Engineer: The target is the HTH-type transcriptional regulator YodB from Fructilactobacillus: MMKRQTSKDDETECLCSKFQEAFCILGKKWNGMIIESLLIGDSLRFGEIAKKNETCSDRVLTARLKELQKLKIVVRKTSPESTLIKYELTEKGRGLAPIMTDVHKWADKWCDGDK

The starting minibinder is: GPEDKEFVKKFFKDLFGDDDKEVEAIIAYYSGDKKSPKYKKLEDISDEQLEDLIELFETFKEAYKEADDGNKKAIKLLAKLIKMLKKELKKRRQ

Here is the predicted structure of the unmutated complex.
């Protein structure tokens, strides 16, 4: 409930460095949309993520997935039984689910969407 | 089996879907499928699109290599496509 409270670790009157790091992840264009796609779909091919994010170019989607993998938010899975490559959220990535739920609640109340 | 036109089309359809115009254009060009409505001459594809495709194909090739799980035909196909795209970009810089 108290999401305006910042970390108690920061005595310099600056935003907590952990909060800043988290917001740098969530504040990049497309990162939140990719995470939400994988929360909904669980395990998706590249093309399925792209289809859920039609205005995101393949170049940008590729770069964001690489970044999310480096951050250990997303994992890429292959199988010896097929040529499919699938993307899934890690435990760290799934930990963002409550945040996405609250984004939806806020958006339902305050955003018009272009309907 | 060896690479054939049907393997190439199915592989990329399964991976990228039907709606990726840039990928489909490259596949039609690579396959020599001039009757495809997606066919484009390589020279008509922008530098930015070629660079985007190179990065995309490099990413998947690297994924198959890192997994080391027997997808050698996919790796070989992606390597050939990357080489073709890089050759075209190099030609334009002369």
């Amino acid at each position: 409930m108290m999401k305006r409270q910042t970390s108690k670790d920061d005595e310099t009157e600056c935003l907590c460095s952990k909060f800043q790091e988290a917001f740098c992840i969530l504040g990049k264009k497309w990162n939140g949309m990719i995470i939400e796609s994988l929360l909904i779909g669980d395990s998706l091919r590249f093309g399925e993520i792209a289809k859920k994010n039609e205005t995101c170019s393949d170049r940008v989607l590729t770069a964001r997935l690489k970044e999310l993998q480096k951050l250990k938010i997303v994992v890429r899975k292959t199988s010896p039984e097929s040529t499919l490559i699938k993307y899934e959220l890690t435990e760290k990535g799934r930990g963002l689910a409550p945040i996405m739920t609250d984004v939806h609640k806020w958006a339902d109340k305050w955003c018009d969407g272009d309907k | 089996g060896p690479e054939d036109k049907e393997f190439v089309k199915k592989f990329f359809k399964d991976l990228f879907g039907d709606d990726d115009k840039e990928v489909e254009a490259i596949i039609a060009y690579y396959s020599g499928d001039k009757k495809s409505p997606k066919y484009k001459k390589l020279e008509d594809i922008s530098d930015e699109q070629l660079e985007d495709l190179i990065e995309l194909f490099e990413t998947f090739k690297e994924a198959y290599k890192e997994a080391d799980d027997g997808n050698k035909k996919a790796i070989k196909l992606l390597a050939k496509l990357i080489k073709m795209l890089k050759k075209e970009l190099k030609k334009r810089r002369q």

Analyst: Every structure here is computed, and every verdict on binding comes from a prediction rather than a measurement.

Engineer: What does Asn71Thr do, in the loop after binder helix 3?

Analyst: It gives a poorer predicted binder. Asn71 hydrogen-bonds to the backbone of target Ser82 and rests against Thr83. The variant cannot be placed reliably, but the shorter threonine may fail to reach that backbone.

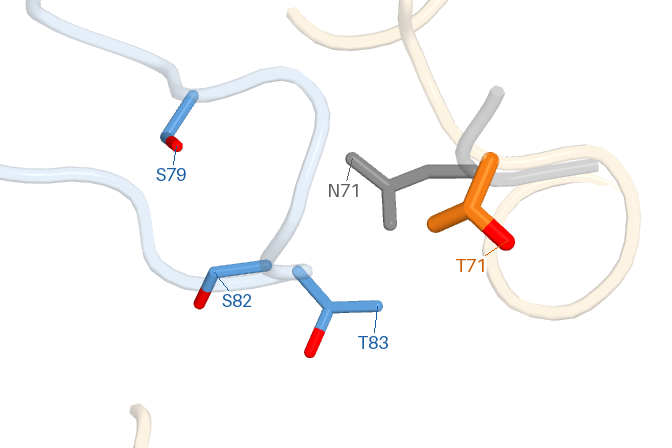
Asn71Thr beside target Ser79, Ser82 and Thr83, with the old side chain gray, the new one orange and target residues blue. In every panel, a dashed line is a polar contact in that particular model; only those that persist from model to model count as bonds in the text.

Engineer: And Phe11Asn, in helix 1?

Analyst: That is predicted to be strongly deleterious. Phe11 lies against target Thr83, and with asparagine the binding mode becomes uncertain. A small polar group probably replaces that nonpolar cover badly.

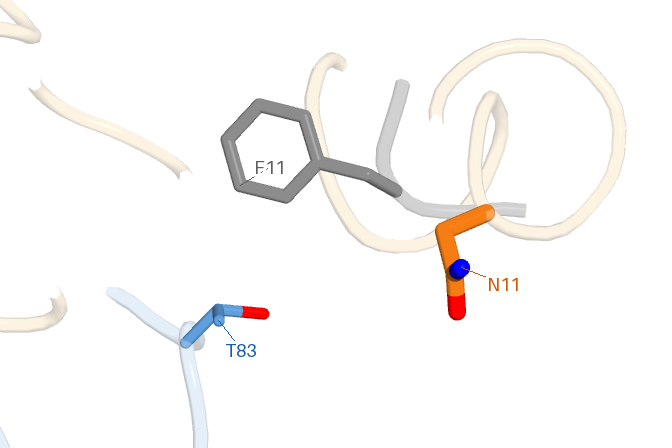
Phe11Asn laid onto the earlier pose, near target Thr83.

Engineer: How does Phe16Leu fare, in the same helix?

Analyst: It is expected to reduce affinity. Phe16 meets target Phe46, ring against ring. No dependable arrangement emerges for leucine, which suggests that shape or aromatic character matters as well as hydrophobicity.

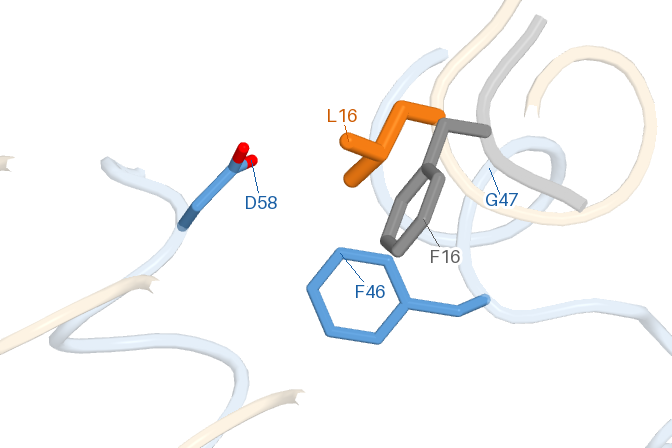
Phe16Leu with target Phe46, Gly47 and Asp58.

Engineer: What about Leu56Arg, in helix 3?

Analyst: It is computed to be highly unfavorable. Leu56 touches target Phe46 and Asp58. Arginine could in principle pair with the aspartate, but the complex is left poorly defined, perhaps because a long, charged side chain is hard to bury there.

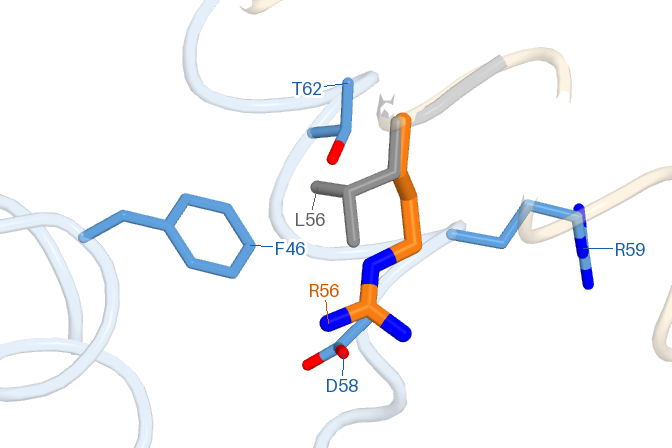
Leu56Arg laid onto the earlier pose, among target Phe46, Asp58, Arg59 and Thr62.

Engineer: Back in the loop, what comes of Asn71Glu?

Analyst: It is predicted to destabilize the complex, and its placement is uncertain. Glutamate lacks the amide donor that asparagine can offer the backbone of target Ser82. Together with the threonine result, this suggests a need for both the right reach and the right chemistry.

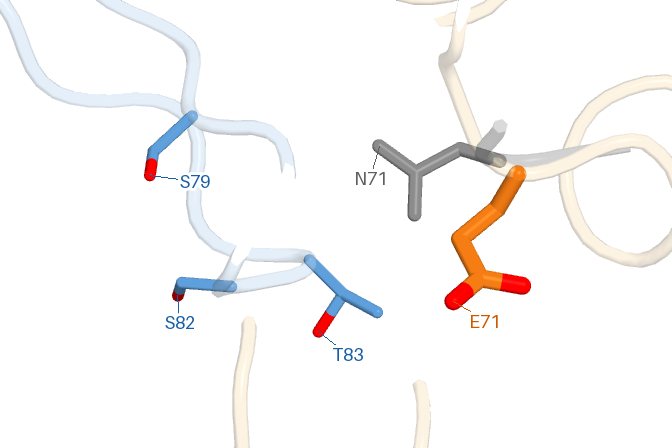
Asn71Glu beside target Ser79, Ser82 and Thr83.

Engineer: Does Ala63Gln, in helix 3, change anything?

Analyst: It makes a much poorer predicted binder. The binder's Ala63 sits against target Arg76, on a strand. Glutamine yields no trustworthy model of the interface, and I would infer that it lacks room.

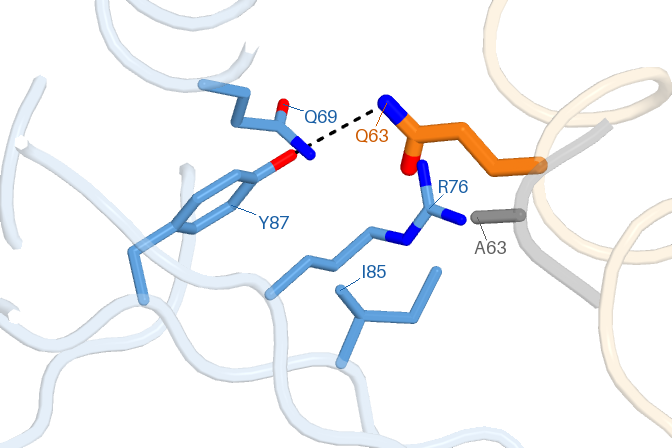
Ala63Gln with target Gln69, Arg76, Ile85 and Tyr87.

Engineer: What happens with Leu15Glu and Phe60Tyr together, in helices 1 and 3?

Analyst: The pair is predicted to be severely deleterious. Leu15 touches target Ile85 and makes a backbone hydrogen bond with Gly47, while Phe60 lies against target Phe46 and Ile85. Both mutations add polarity to a hydrophobic patch, which may be why no clear pose remains, but their effects cannot be separated.

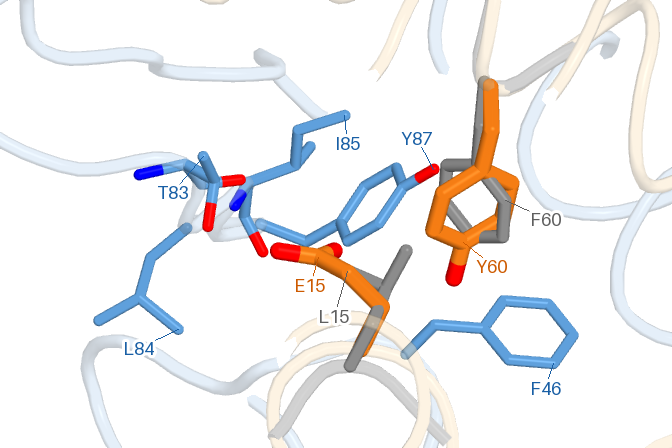
Leu15Glu and Phe60Tyr laid onto the earlier pose, with target Phe46, Thr83, Leu84, Ile85 and Tyr87.

Engineer: And Ala67Gln, just past helix 3?

Analyst: That is predicted to be about neutral, so the baseline is still the starting design. Glutamine keeps alanine's contact with target Thr78 and adds a hydrogen bond to it. Such a bond may merely replace one made with water.

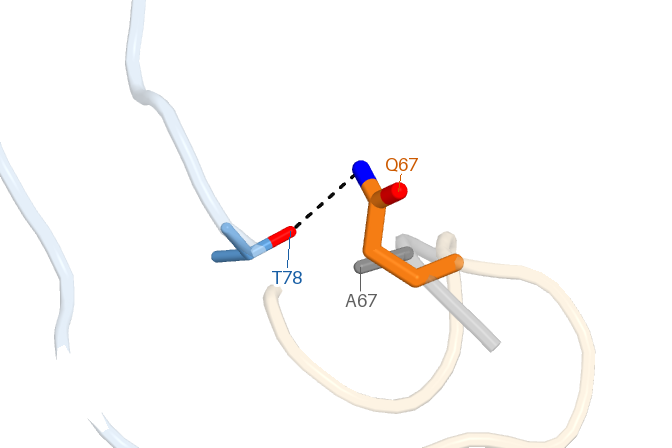
Ala67Gln beside target Thr78.

Engineer: How about Phe11Leu in helix 1, with Asp69Gly in the loop?

Analyst: The combination is a better predicted binder and becomes the baseline. Leu11 still covers target Thr83. Asp69 hydrogen-bonds to target Thr78 and the Ser79 backbone and touches Pro80, whereas glycine has no lasting contact. Binder Asp14 also gains contact with Thr83 as Asn71 loses it. These contacts don't explain the gain, and neither mutation can be credited alone.

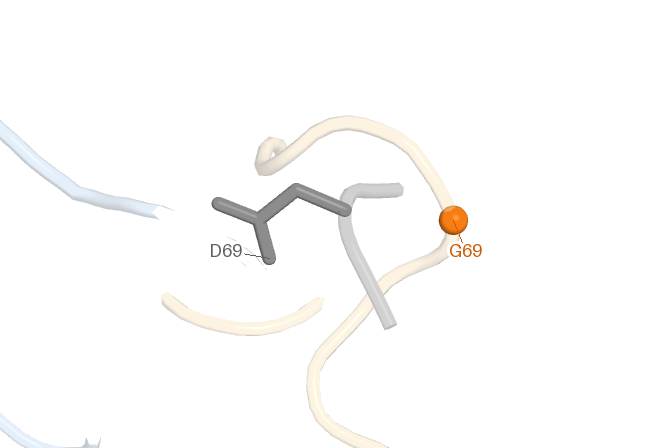
Asp69Gly, with the old binder laid onto the new pose and no target residue near enough to draw.

Engineer: What does Thr59Phe do, in helix 3?

Analyst: It is expected to enhance affinity, and it is carried forward. Thr59 touches target Thr62 and Lys66 and hydrogen-bonds to the lysine. The ring gives up that bond but keeps both neighbors and reaches target Phe46, Leu65 and Tyr87. The wider nonpolar contact seems to outweigh both the lost bond and a lost salt bridge between binder Glu55 and Lys66.

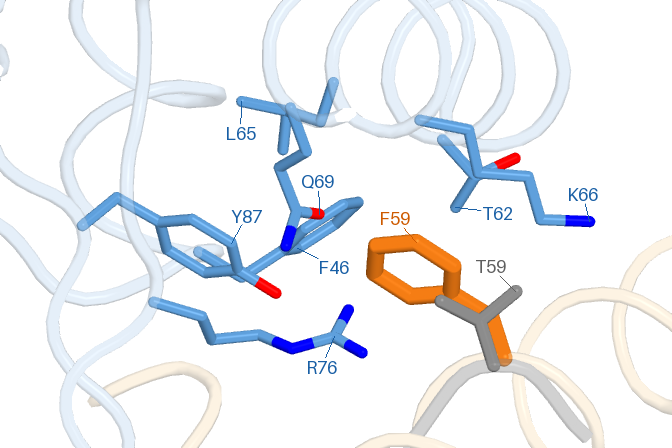
Thr59Phe among target Phe46, Thr62, Leu65, Lys66 and Tyr87.

Engineer: And next door, Phe60Lys?

Analyst: It is predicted to destabilize the complex greatly. Phe60 leans on target Phe46, and with lysine the docking is unresolved. Trading an aromatic partner for a charge at this hydrophobic spot is the likely cost.

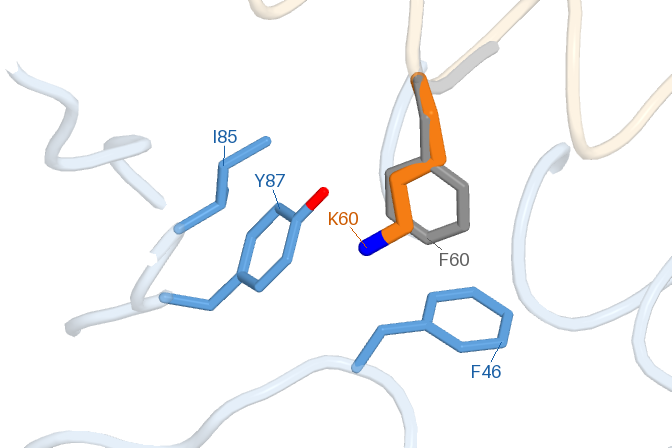
Phe60Lys laid onto the earlier pose, near target Phe46, Ile85 and Tyr87.

Engineer: What if the next round tries Phe59His?

Analyst: That is computed to be unfavorable. Histidine still touches target Thr62 and Lys66 and hydrogen-bonds to Tyr87, but it loses Phe46 and Leu65. As with threonine, a hydrogen bond here appears to be worth less than a larger nonpolar surface.

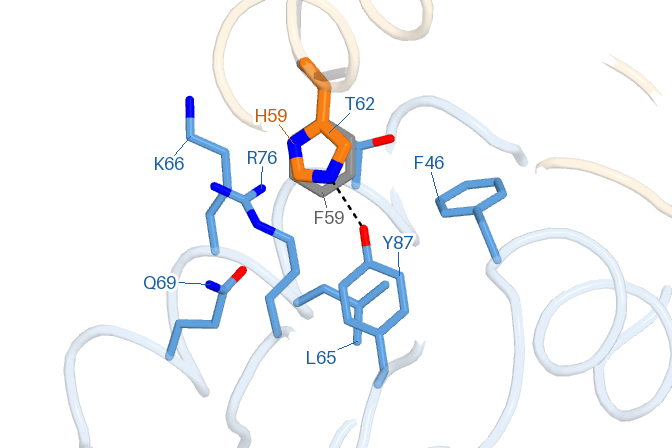
Phe59His among target Phe46, Thr62, Leu65, Lys66 and Tyr87.

Engineer: What about Glu66Ala, at the end of helix 3?

Analyst: Predicted affinity is essentially unchanged, and the baseline keeps glutamate. Its salt bridge with target Arg76 gives way to a glancing contact, and binder Ala67 loses touch with target Ser79 and Pro80. The bridge apparently contributes little, perhaps because water competes for both charges.

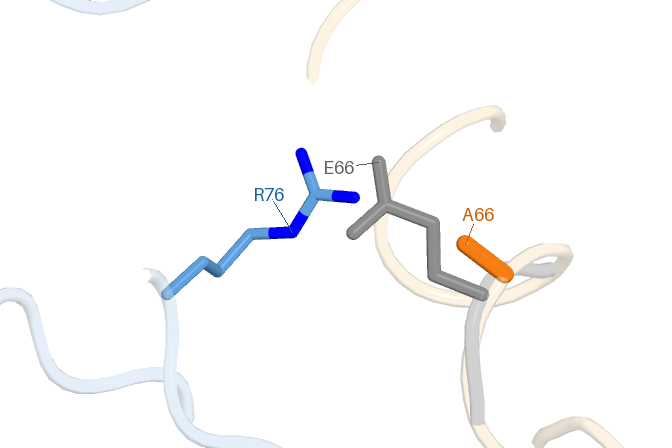
Glu66Ala beside target Arg76.

Engineer: How does Leu56Ile turn out?

Analyst: It is predicted to be beneficial and joins the baseline. Isoleucine keeps target Asp58 and exchanges Phe46 for Arg59. Elsewhere, binder Asp14 gains a backbone hydrogen bond to target Arg45, and binder Glu22 settles against Asp58, bonding to its backbone. The different branching may let the whole binder seat better.

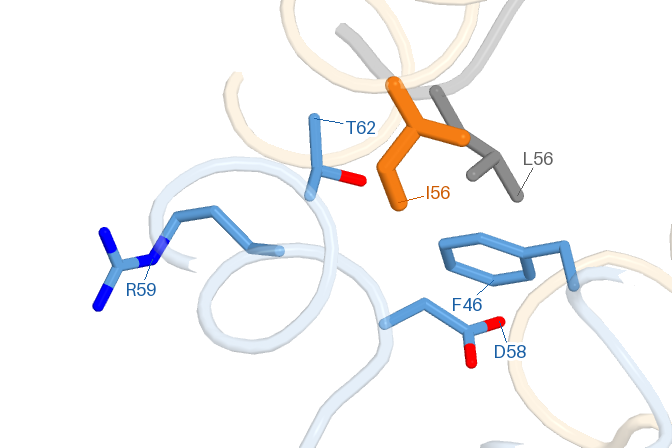
Leu56Ile among target Phe46, Asp58, Arg59 and Thr62.

Engineer: And Leu15Lys, in helix 1?

Analyst: It is expected to reduce affinity sharply. Lysine keeps the backbone bond with target Gly47 and the contact with Ile85, so the local contacts don't explain it. Farther away, binder Glu22 leaves target Asp58, and Ile56 leaves target Arg59. A charge beside Ile85 may be costly and may shift the binder.

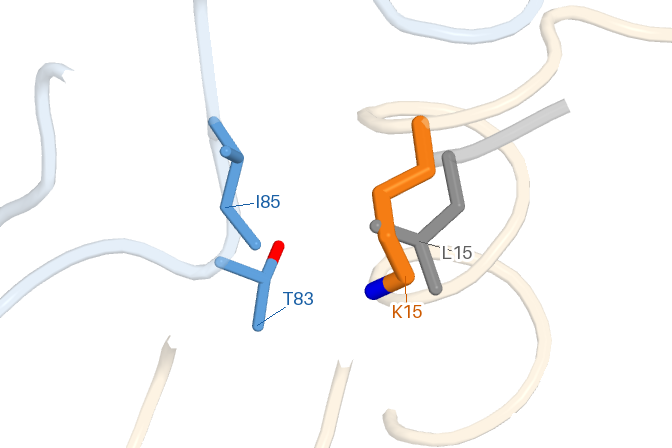
Leu15Lys near target Thr83 and Ile85.

Engineer: What comes of Glu55Phe, in helix 3?

Analyst: It is predicted to stabilize the complex, so it enters the baseline. Glu55 only grazes target Arg59, while phenylalanine spreads over Arg59, Thr62 and Ala63 on the target's helix. An aromatic face suits an arginine and small nonpolar groups. That seems to more than repay binder Phe59 losing contact with target Phe46 and Leu65.

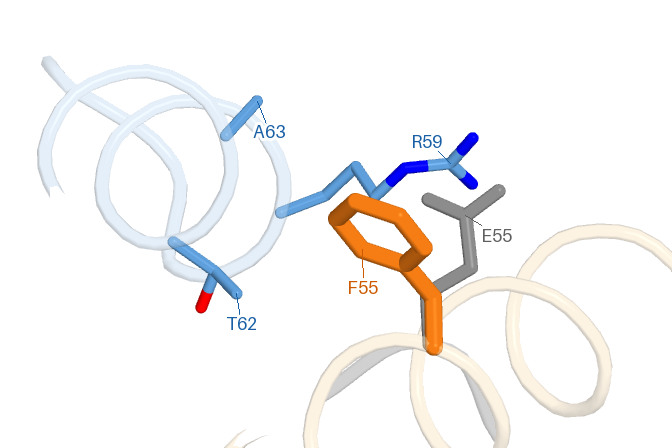
Glu55Phe with target Arg59, Thr62 and Ala63.

Engineer: What about Ile56Lys in helix 3, with Ala67Val in the loop?

Analyst: Together they make a far poorer predicted binder. Lys56 forms a salt bridge with target Asp58 but loses Arg59, and position 67 moves from target Pro80 to Thr78. Binder Glu22 comes away from Asp58. New links from binder Asp19 to target Lys51, and from Gly69 and Asn71 to the backbone of target Glu81, don't compensate. The result with Leu56Arg casts suspicion on the lysine, but valine may share the blame.

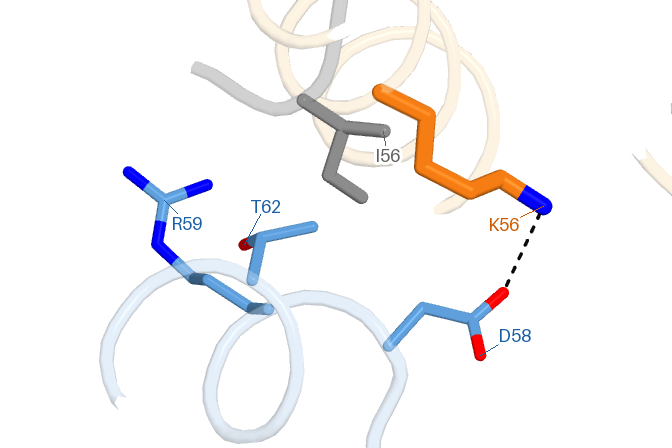
Ile56Lys near target Asp58, Arg59 and Thr62.

Engineer: Which design comes out best overall?

Analyst: The one carrying Phe11Leu, Glu55Phe, Leu56Ile, Thr59Phe and Asp69Gly. It is a far better predicted binder than the start, and its interface is modelled with confidence. Its sequence is: GPEDKEFVKKLFKDLFGDDDKEVEAIIAYYSGDKKSPKYKKLEDISDEQLEDLIFIFEFFKEAYKEADGGNKKAIKLLAKLIKMLKKELKKRRQ

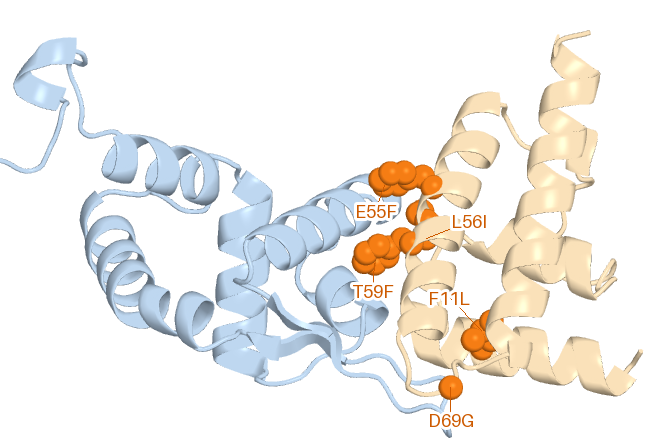
The final complex, with the target pale blue, the binder pale orange and the side chains that differ from the start as orange spheres.

Engineer: So what does this target want from a binder?

Analyst: The predictions favor nonpolar cover around target Phe46 and Ile85, supplied by binder Phe16, Phe60 and Leu15. Along the target helix from Asp58 to Lys66, they favor phenylalanine at binder positions 55 and 59, with isoleucine at 56. Binder position 11 suits a hydrophobic side chain against target Thr83, position 63 a small one against Arg76, and position 71 an asparagine that bonds to the Ser82 backbone.

They disfavor charge at binder positions 15, 56 and 60, polar side chains at 11 and 59, and extra bulk at 63. The salt bridge at 66 and an added hydrogen bond at 67 make little predicted difference, so polar contacts are generally a poor trade here for well-fitted hydrophobic ones.